# Substitutions in a minibinder against a Cytophagales peroxiredoxin

The target was a thioredoxin-dependent peroxiredoxin from Cytophagales.

Target sequence: MKKLITIFALFFLITSAKAQLPEKAEDISPLLIGEKIPSASISTIDGKMIASTELFNGQKTILIFYRGGWCPYCNTQLGQLQSIEGDLIKMGYQIVAVSPDTPEKLRESLEKNKLTYTLLADNSGSLAKAMGIAFKAPANYEKRLKAIQGEEAELHLPVPSVFIVGKEGDILFEYINPNYKVRISSNLLLTAAAAVGN

Starting binder sequence: MAAVRVPRLGRREAEIAFSPGGRPRLSPRKRRLLIEIVRELAKSPGAYVAFLLDDGSVVYSSSSNSELVEREIERLARRR

Co-folded model of the target and the binder:
């Protein structure tokens, strides 16, 4: 009788997806290993709107979320990813890096860092929010982010994250760091890509 | 039995998930991955890292449990 009541309480579905963004990077609730990348409207570097699920289905993917081309730690990470791109492609991966930057800012990042992999604009944060990695932007970023995300937007940042996504869109590996100054090492990323991508 | 936890960065404990009735065996590539994760967390303990094991269970860690993950990795390594 008591165990049956506990089972009923535990059977209560956990459904969420409410729009309230966490106040702190540490308070995010990312999608779990084995979940599928959600469908969200994002933009190519040319400004064309696409559904995120069209990119990941049938293609194993290194999916990276970063804060934007204004962030020096992000630029270092983008350059390091470029230096190992060849190894990742040889393993069968495509590489996709996503940020709240506009398509115009993405073109600046491509040129500045001499990148050959895909940059996508998640300017509204639709994908980062659905992934559970977005949080409210701290006040000290307000001026910069209003210029990028819009004067009337709810200002947000993604927690820097790396996902390895299987051919069916399922999450196979996560590296998520609320400390935006620290990024996954090339050694760990290459080791993970070799281990989970079969 | 596989254990799954809802991750919340900075508050979640790392957990090693096991097949029912036994201890998981790691492929060489998955073992190398665990070793690299431990090295990474030793240098930068704030990251949440997770991946899928061959039996469908999940390994994940948080900064509050990196010592636990190290002990479990060492325990699994001794099974050879």

All structures and binding outcomes below were predicted by computation, and none was measured.

## The binder's N-terminal loop and first helix

Design 1 carried R8->V and was predicted to bind about as well as the starting binder, which remained the reference. In the binder's N-terminal loop, R8 had formed a salt bridge with target D27, whereas valine made no lasting contact. That charge pair apparently contributed little in this pose.

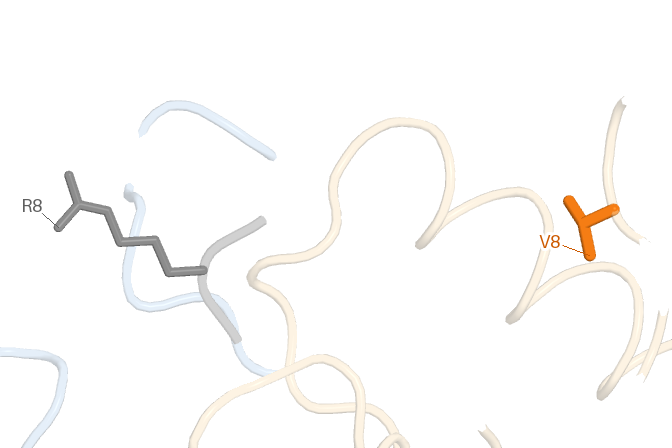
R8->V, with the old binder overlaid on the new pose and no target residue near enough to draw; close-ups show old side chains in gray, new ones in orange and target residues in blue. Throughout, dashed lines are the polar contacts of just the one model drawn; the text goes by what most predictions agree on, which may be fewer bonds.

With I37->K in design 2, predicted binding became far worse. I37, in the binder's first helix, had only grazed target L188, and the lysine variant could not be placed on the target with confidence. A charge was probably costly beside this nonpolar patch, even though the original contact was light.

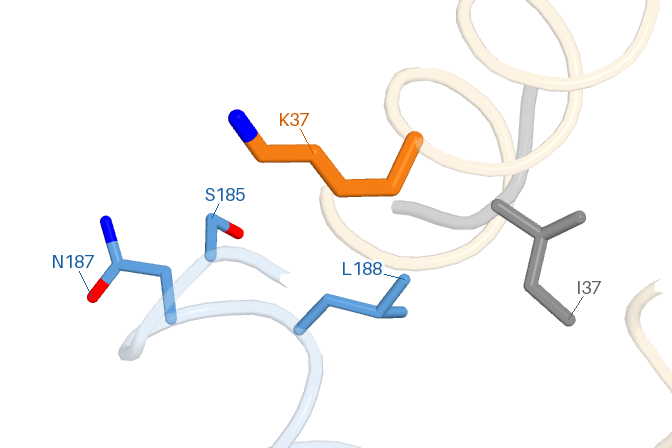
I37->K with target S185, N187 and L188.

Predicted affinity after R32->H, in design 3, was essentially unchanged, and the substitution was not kept. Both side chains lay against T191 in the target's helix, suggesting that this contact needed neither the length nor the full charge of arginine.

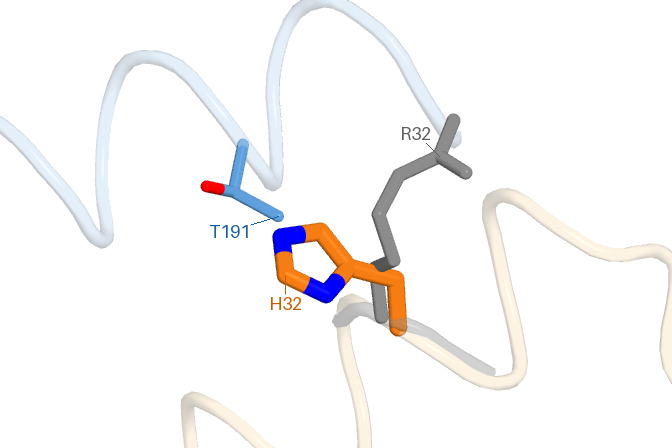
R32->H with target T191.

Design 4 combined E40->R + Y48->F and was predicted to bind far more loosely, with no reliable pose. From the binder's helix, E40 had hydrogen-bonded to target S185, including its backbone, and rested against L188. Y48, in the binder's second strand, had touched target E174 and paired its backbone with I176. Phenylalanine can preserve backbone pairing, whereas arginine cannot accept hydrogen bonds as a carboxylate does. Position 40 was therefore the likelier cause, although it was not tested alone.

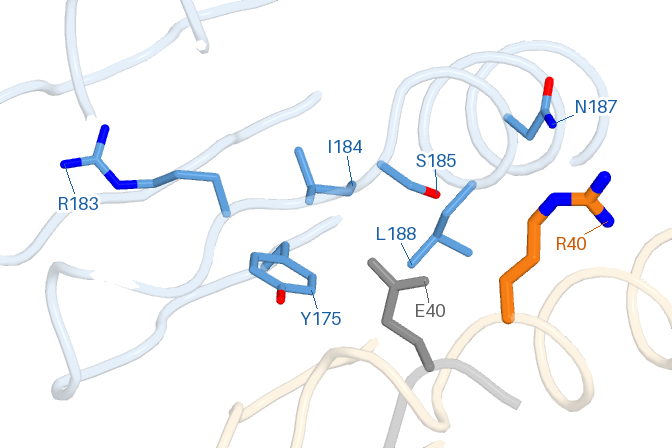
E40->R with target Y175, R183, I184, S185, N187 and L188.

For E36->M + E40->K, in design 5, modelled binding was far worse, and the binder's position was again uncertain. E36 had lain against target T191, one helical turn from E40 and its bonds to target S185. Designs 4 and 5 both put a positive charge at position 40, which was consistent with a need for an acceptor there, but each contained a second substitution.

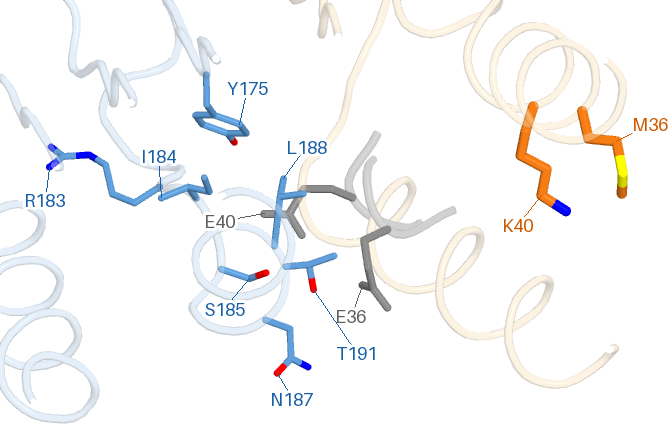
E36->M + E40->K, overlaid on the earlier design's pose, with target Y175, R183, I184, S185, N187, L188 and T191.

## The paired strands and nearby binder positions

Predicted affinity fell with R32->Y + A47->I in design 6. Tyrosine still met target T191, and isoleucine, in the loop before the binder's second strand, still met target Y175 and N177. However, binder E40 lost its packing against target S185 and its hydrogen bond to that residue's backbone. Added bulk may have disturbed the fit, but which substitution mattered was unresolved.

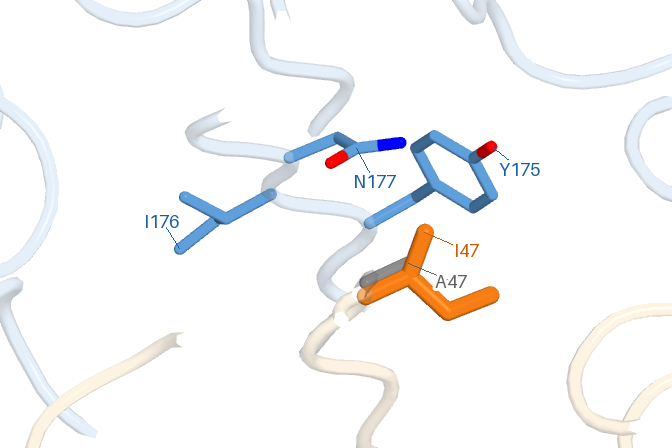
A47->I with target Y175, I176 and N177.

With G10->R + A47->G, design 7 was predicted to bind more tightly and became the reference. Position 10, in the N-terminal loop, had no persistent target contact before or after. At position 47, alanine's packing against target Y175 and N177 gave way to a hydrogen bond from the glycine backbone to N177.

The binder also settled differently. Its R29 left target A194 and A195, K30 exchanged packing against target A195 for a hydrogen bond to that backbone, and L33 and I37 reached target A194 and T191, respectively. Glycine's small size and flexibility may have allowed this fit, but the gain could be assigned only to the pair.

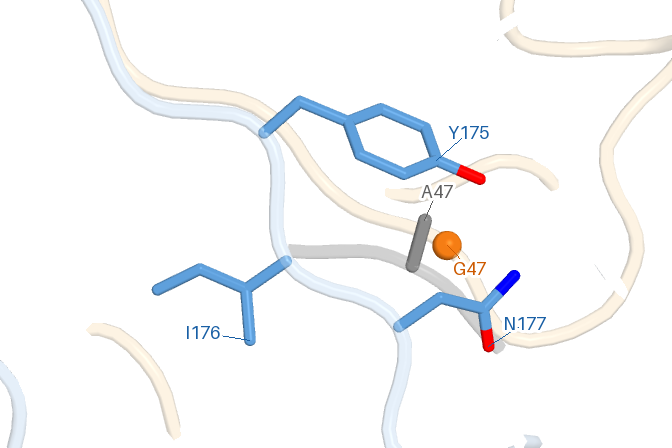
A47->G with target Y175, I176 and N177.

When V49->Q was introduced in design 8, predicted binding became far worse. In the binder's second strand, V49 had fitted against target F173 and Y175, while glutamine retained only F173. New contacts of binder L9 with target P178 and binder I37 with target L188 did not compensate. A polar amide probably suited this aromatic surface less well than valine, which is nonpolar and favors strands.

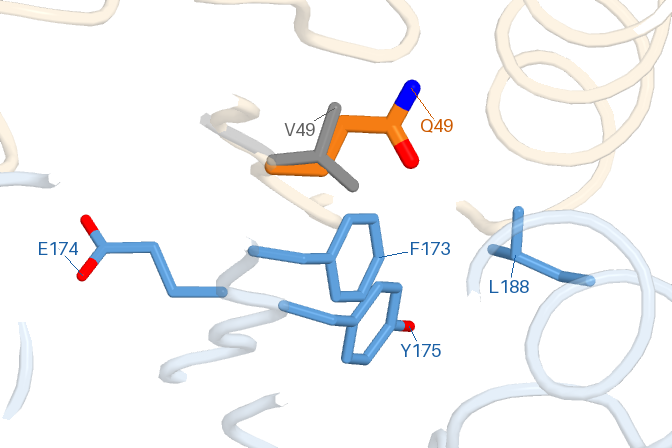
V49->Q with target F173, E174, Y175 and L188.

Expected affinity was reduced by V4->I + L34->V in design 9. Near the binder's N-terminus, V4 had rested against target S29, whereas isoleucine only brushed target L32 and I33. In the helix, valine lost the marginal contact of L34 with target A195, while binder S44 gained packing against target Y175. The lost contacts or valine's weaker helix preference could have been responsible, and the two substitutions were not separated.

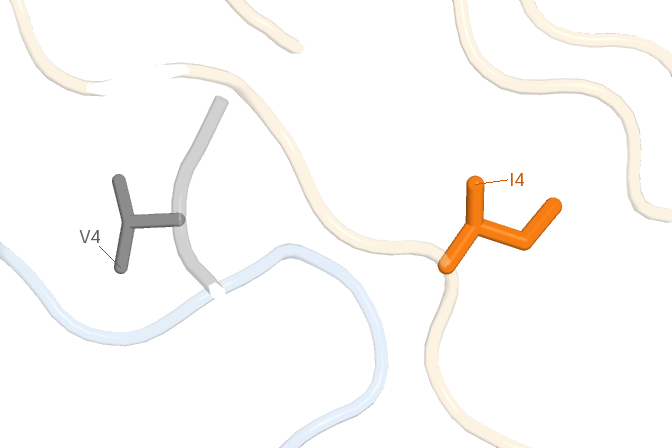
V4->I, with the old binder overlaid on the new pose and no target residue near enough to draw.

Design 10, carrying G46->R + F51->Y, was predicted to bind far more weakly and gave no dependable pose. The binder's loop residue G46 had lightly touched target I176, N177 and P178, and its strand residue F51 had lain against target F173. Arginine might have crowded the loop, or the tyrosine hydroxyl might have been poorly accommodated in nonpolar surroundings. Neither explanation was tested on its own.

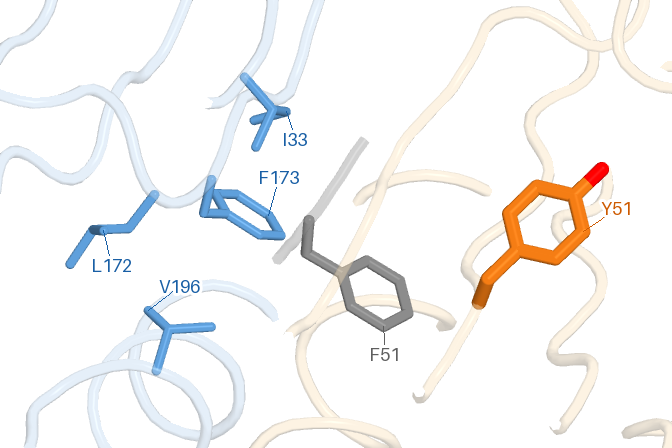
F51->Y, overlaid on the earlier design's pose, with target I33, L172, F173 and V196.

## The C-terminal half of the binder's helix

With K43->Q in design 11, modelled binding was far worse. Neither side chain held a contact with the target, yet the binder moved. Its K30 lost the hydrogen bond to the backbone of target A195, L33 left target A194, and I37 left target T191. Packing arose instead between binder K30, L33 and F51 and target A195, A192 and V196, respectively. Several contacts gained in design 7 were thus undone, but the contacts did not reveal why.

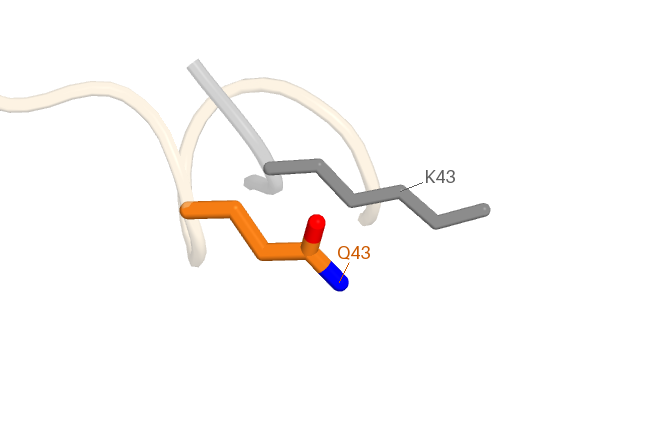
K43->Q, with no target residue near enough to draw.

Predicted affinity after L41->M, in design 12, was about the same, so design 7 remained the reference. Methionine kept leucine's contact with target Y175 and also reached L188. Gains elsewhere, including binder P45 against target V182, came with losses, including the hydrogen bonds from binder K30 to target A195 and binder S44 to target Y175. The site appeared to accept either nonpolar side chain.

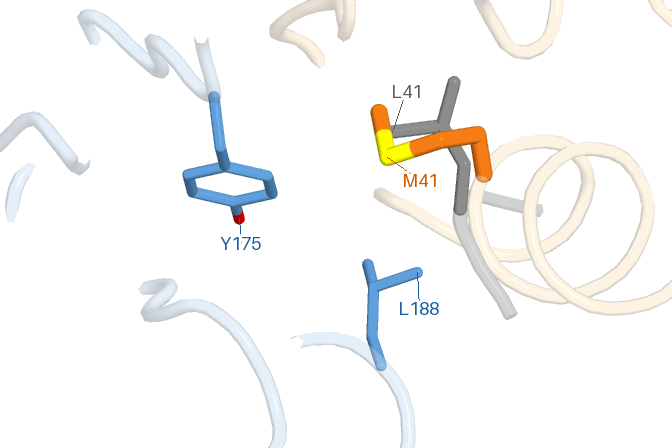
L41->M with target Y175 and L188.

Design 13 carried E36->D and was predicted to bind far more loosely. In the reference, E36 hydrogen-bonded to target N187 and lay against T191. Aspartate lost the bond and scarcely reached T191. Because the charge was preserved, the result pointed to side-chain length, although aspartate's lower helix propensity may also have contributed.

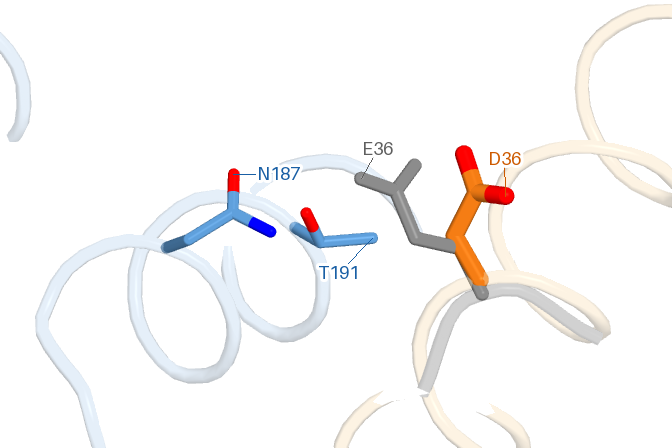
E36->D with target N187 and T191.

## The binder's loops

With V6->R in design 14, predicted binding improved, and this design became the reference. V6 had made no sustained target contact. Arginine lay along target L31 and L32 and formed a salt bridge with E35, plausibly because its long aliphatic stem suited the leucines while its charged tip reached the acid.

Neighboring binder residues also engaged, R8 with target D27 and L9 with target P30 and I176. The net gain came despite lost packing of binder L41, Y48 and A50 against target Y175, I176 and E174, respectively.

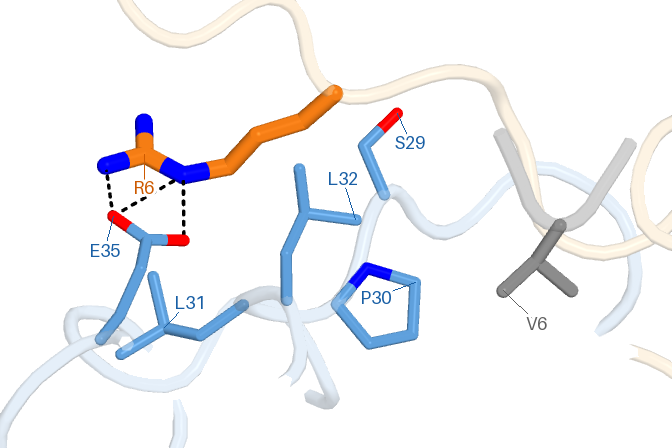
V6->R, with the old binder overlaid on the new pose, and target S29, P30, L31, L32 and E35.

For F18->V, in design 15, computed binding was far worse. Neither residue at this loop position was in regular contact with the target. Nevertheless, the binder's helix changed its contacts: L33 left target A194 for A192, I37 lost target T191 and A192, and R29 and R32 met target A195 and T191, respectively. Phenylalanine may have supported the binder's own fold, but the interface contacts could not establish this.

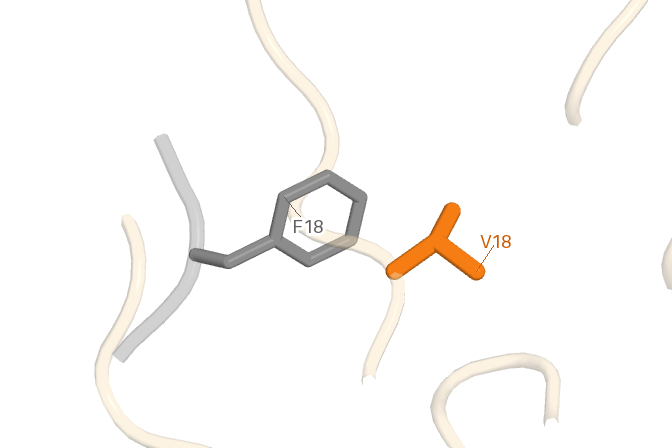
F18->V, with the old binder overlaid on the new pose and no target residue near enough to draw.

Predicted affinity dropped sharply after R10->G in design 16, which restored the starting residue. Although R10 had been free of the target in design 7, in the current reference it formed a salt bridge with target D27 and a backbone hydrogen bond with E26. Glycine made neither, and the binder was repositioned. Binder R6 lost target L31, R8 lost target D27, and L9 lost its backbone bond to target I28, while the helix gained packing at target A192 and A195. This reversion isolated the value of R10 once R6 was present, and suggested that it held the surrounding loop in place.

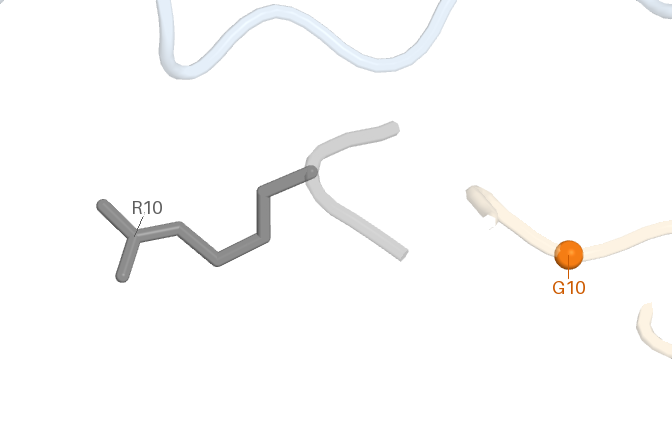
R10->G, with the old binder overlaid on the new pose and no target residue near enough to draw.

Design 17, with P45->Y, was predicted to bind far more weakly, and its placement on the target was uncertain. P45, in the loop after the binder's helix, had rested against target V182 and hydrogen-bonded through its backbone to target N177. Tyrosine probably removed a useful backbone constraint, added more bulk than the site could hold, or both.

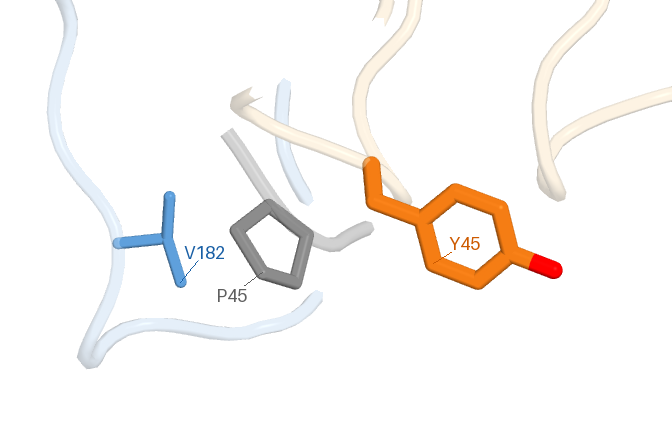
P45->Y with target V182.

## The resulting complex

Design 14 was the best overall, carrying V6->R + G10->R + A47->G relative to the start. It was predicted to bind far better than the starting binder, with a confidently modelled interface.

Final binder sequence: MAAVRRPRLRRREAEIAFSPGGRPRLSPRKRRLLIEIVRELAKSPGGYVAFLLDDGSVVYSSSSNSELVEREIERLARRR

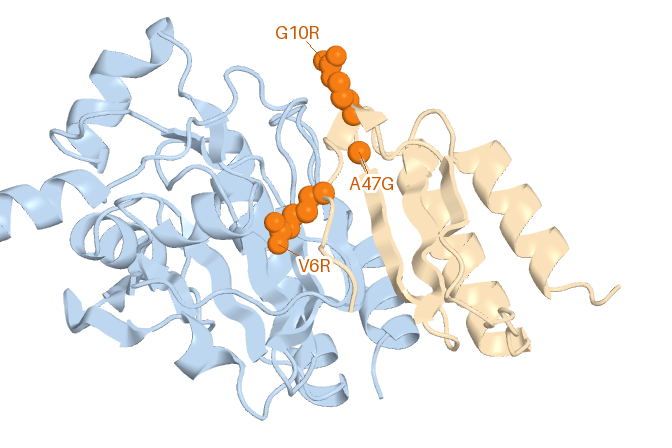
The whole final complex, with the target in pale blue, the binder in pale orange and side chains that differ from the start as orange spheres.

## What the predictions favored at this target

Along the target's E26 to E35 loop, the predictions favored arginines at binder positions 6 and 10, paired with target E35 and D27. Between them, binder L9 supplied nonpolar packing against target I28, P30, I176 and P178. Binder R12 also paired with target E174 but was never varied. The early salt bridge from binder R8 appeared dispensable.

At the target's F173 to I176 strand, the models favored backbone pairing through binder Y48 and A50, with nonpolar V49 and F51 against the aromatic side chains. Binder A50, L52 and V58 covered target I33. In the preceding binder loop, proline was preferred to tyrosine at 45, and glycine at 47 was favored, though introduced only together with R10.

Against the target's helix and adjoining S185, the favored binder presented nonpolar L33 and I37, a K30 hydrogen bond to the backbone of target A195, and glutamates at 36 and 40. Histidine at 32 and methionine at 41 were tolerated without predicted benefit.

The predictions argued against lysine at binder position 37, glutamine at 49, a shorter acid at 36 and, on evidence from paired substitutions only, positive charge at 40. They also favored retaining binder F18 and K43, whose replacement sharply reduced predicted binding even though neither had a stable contact with the target.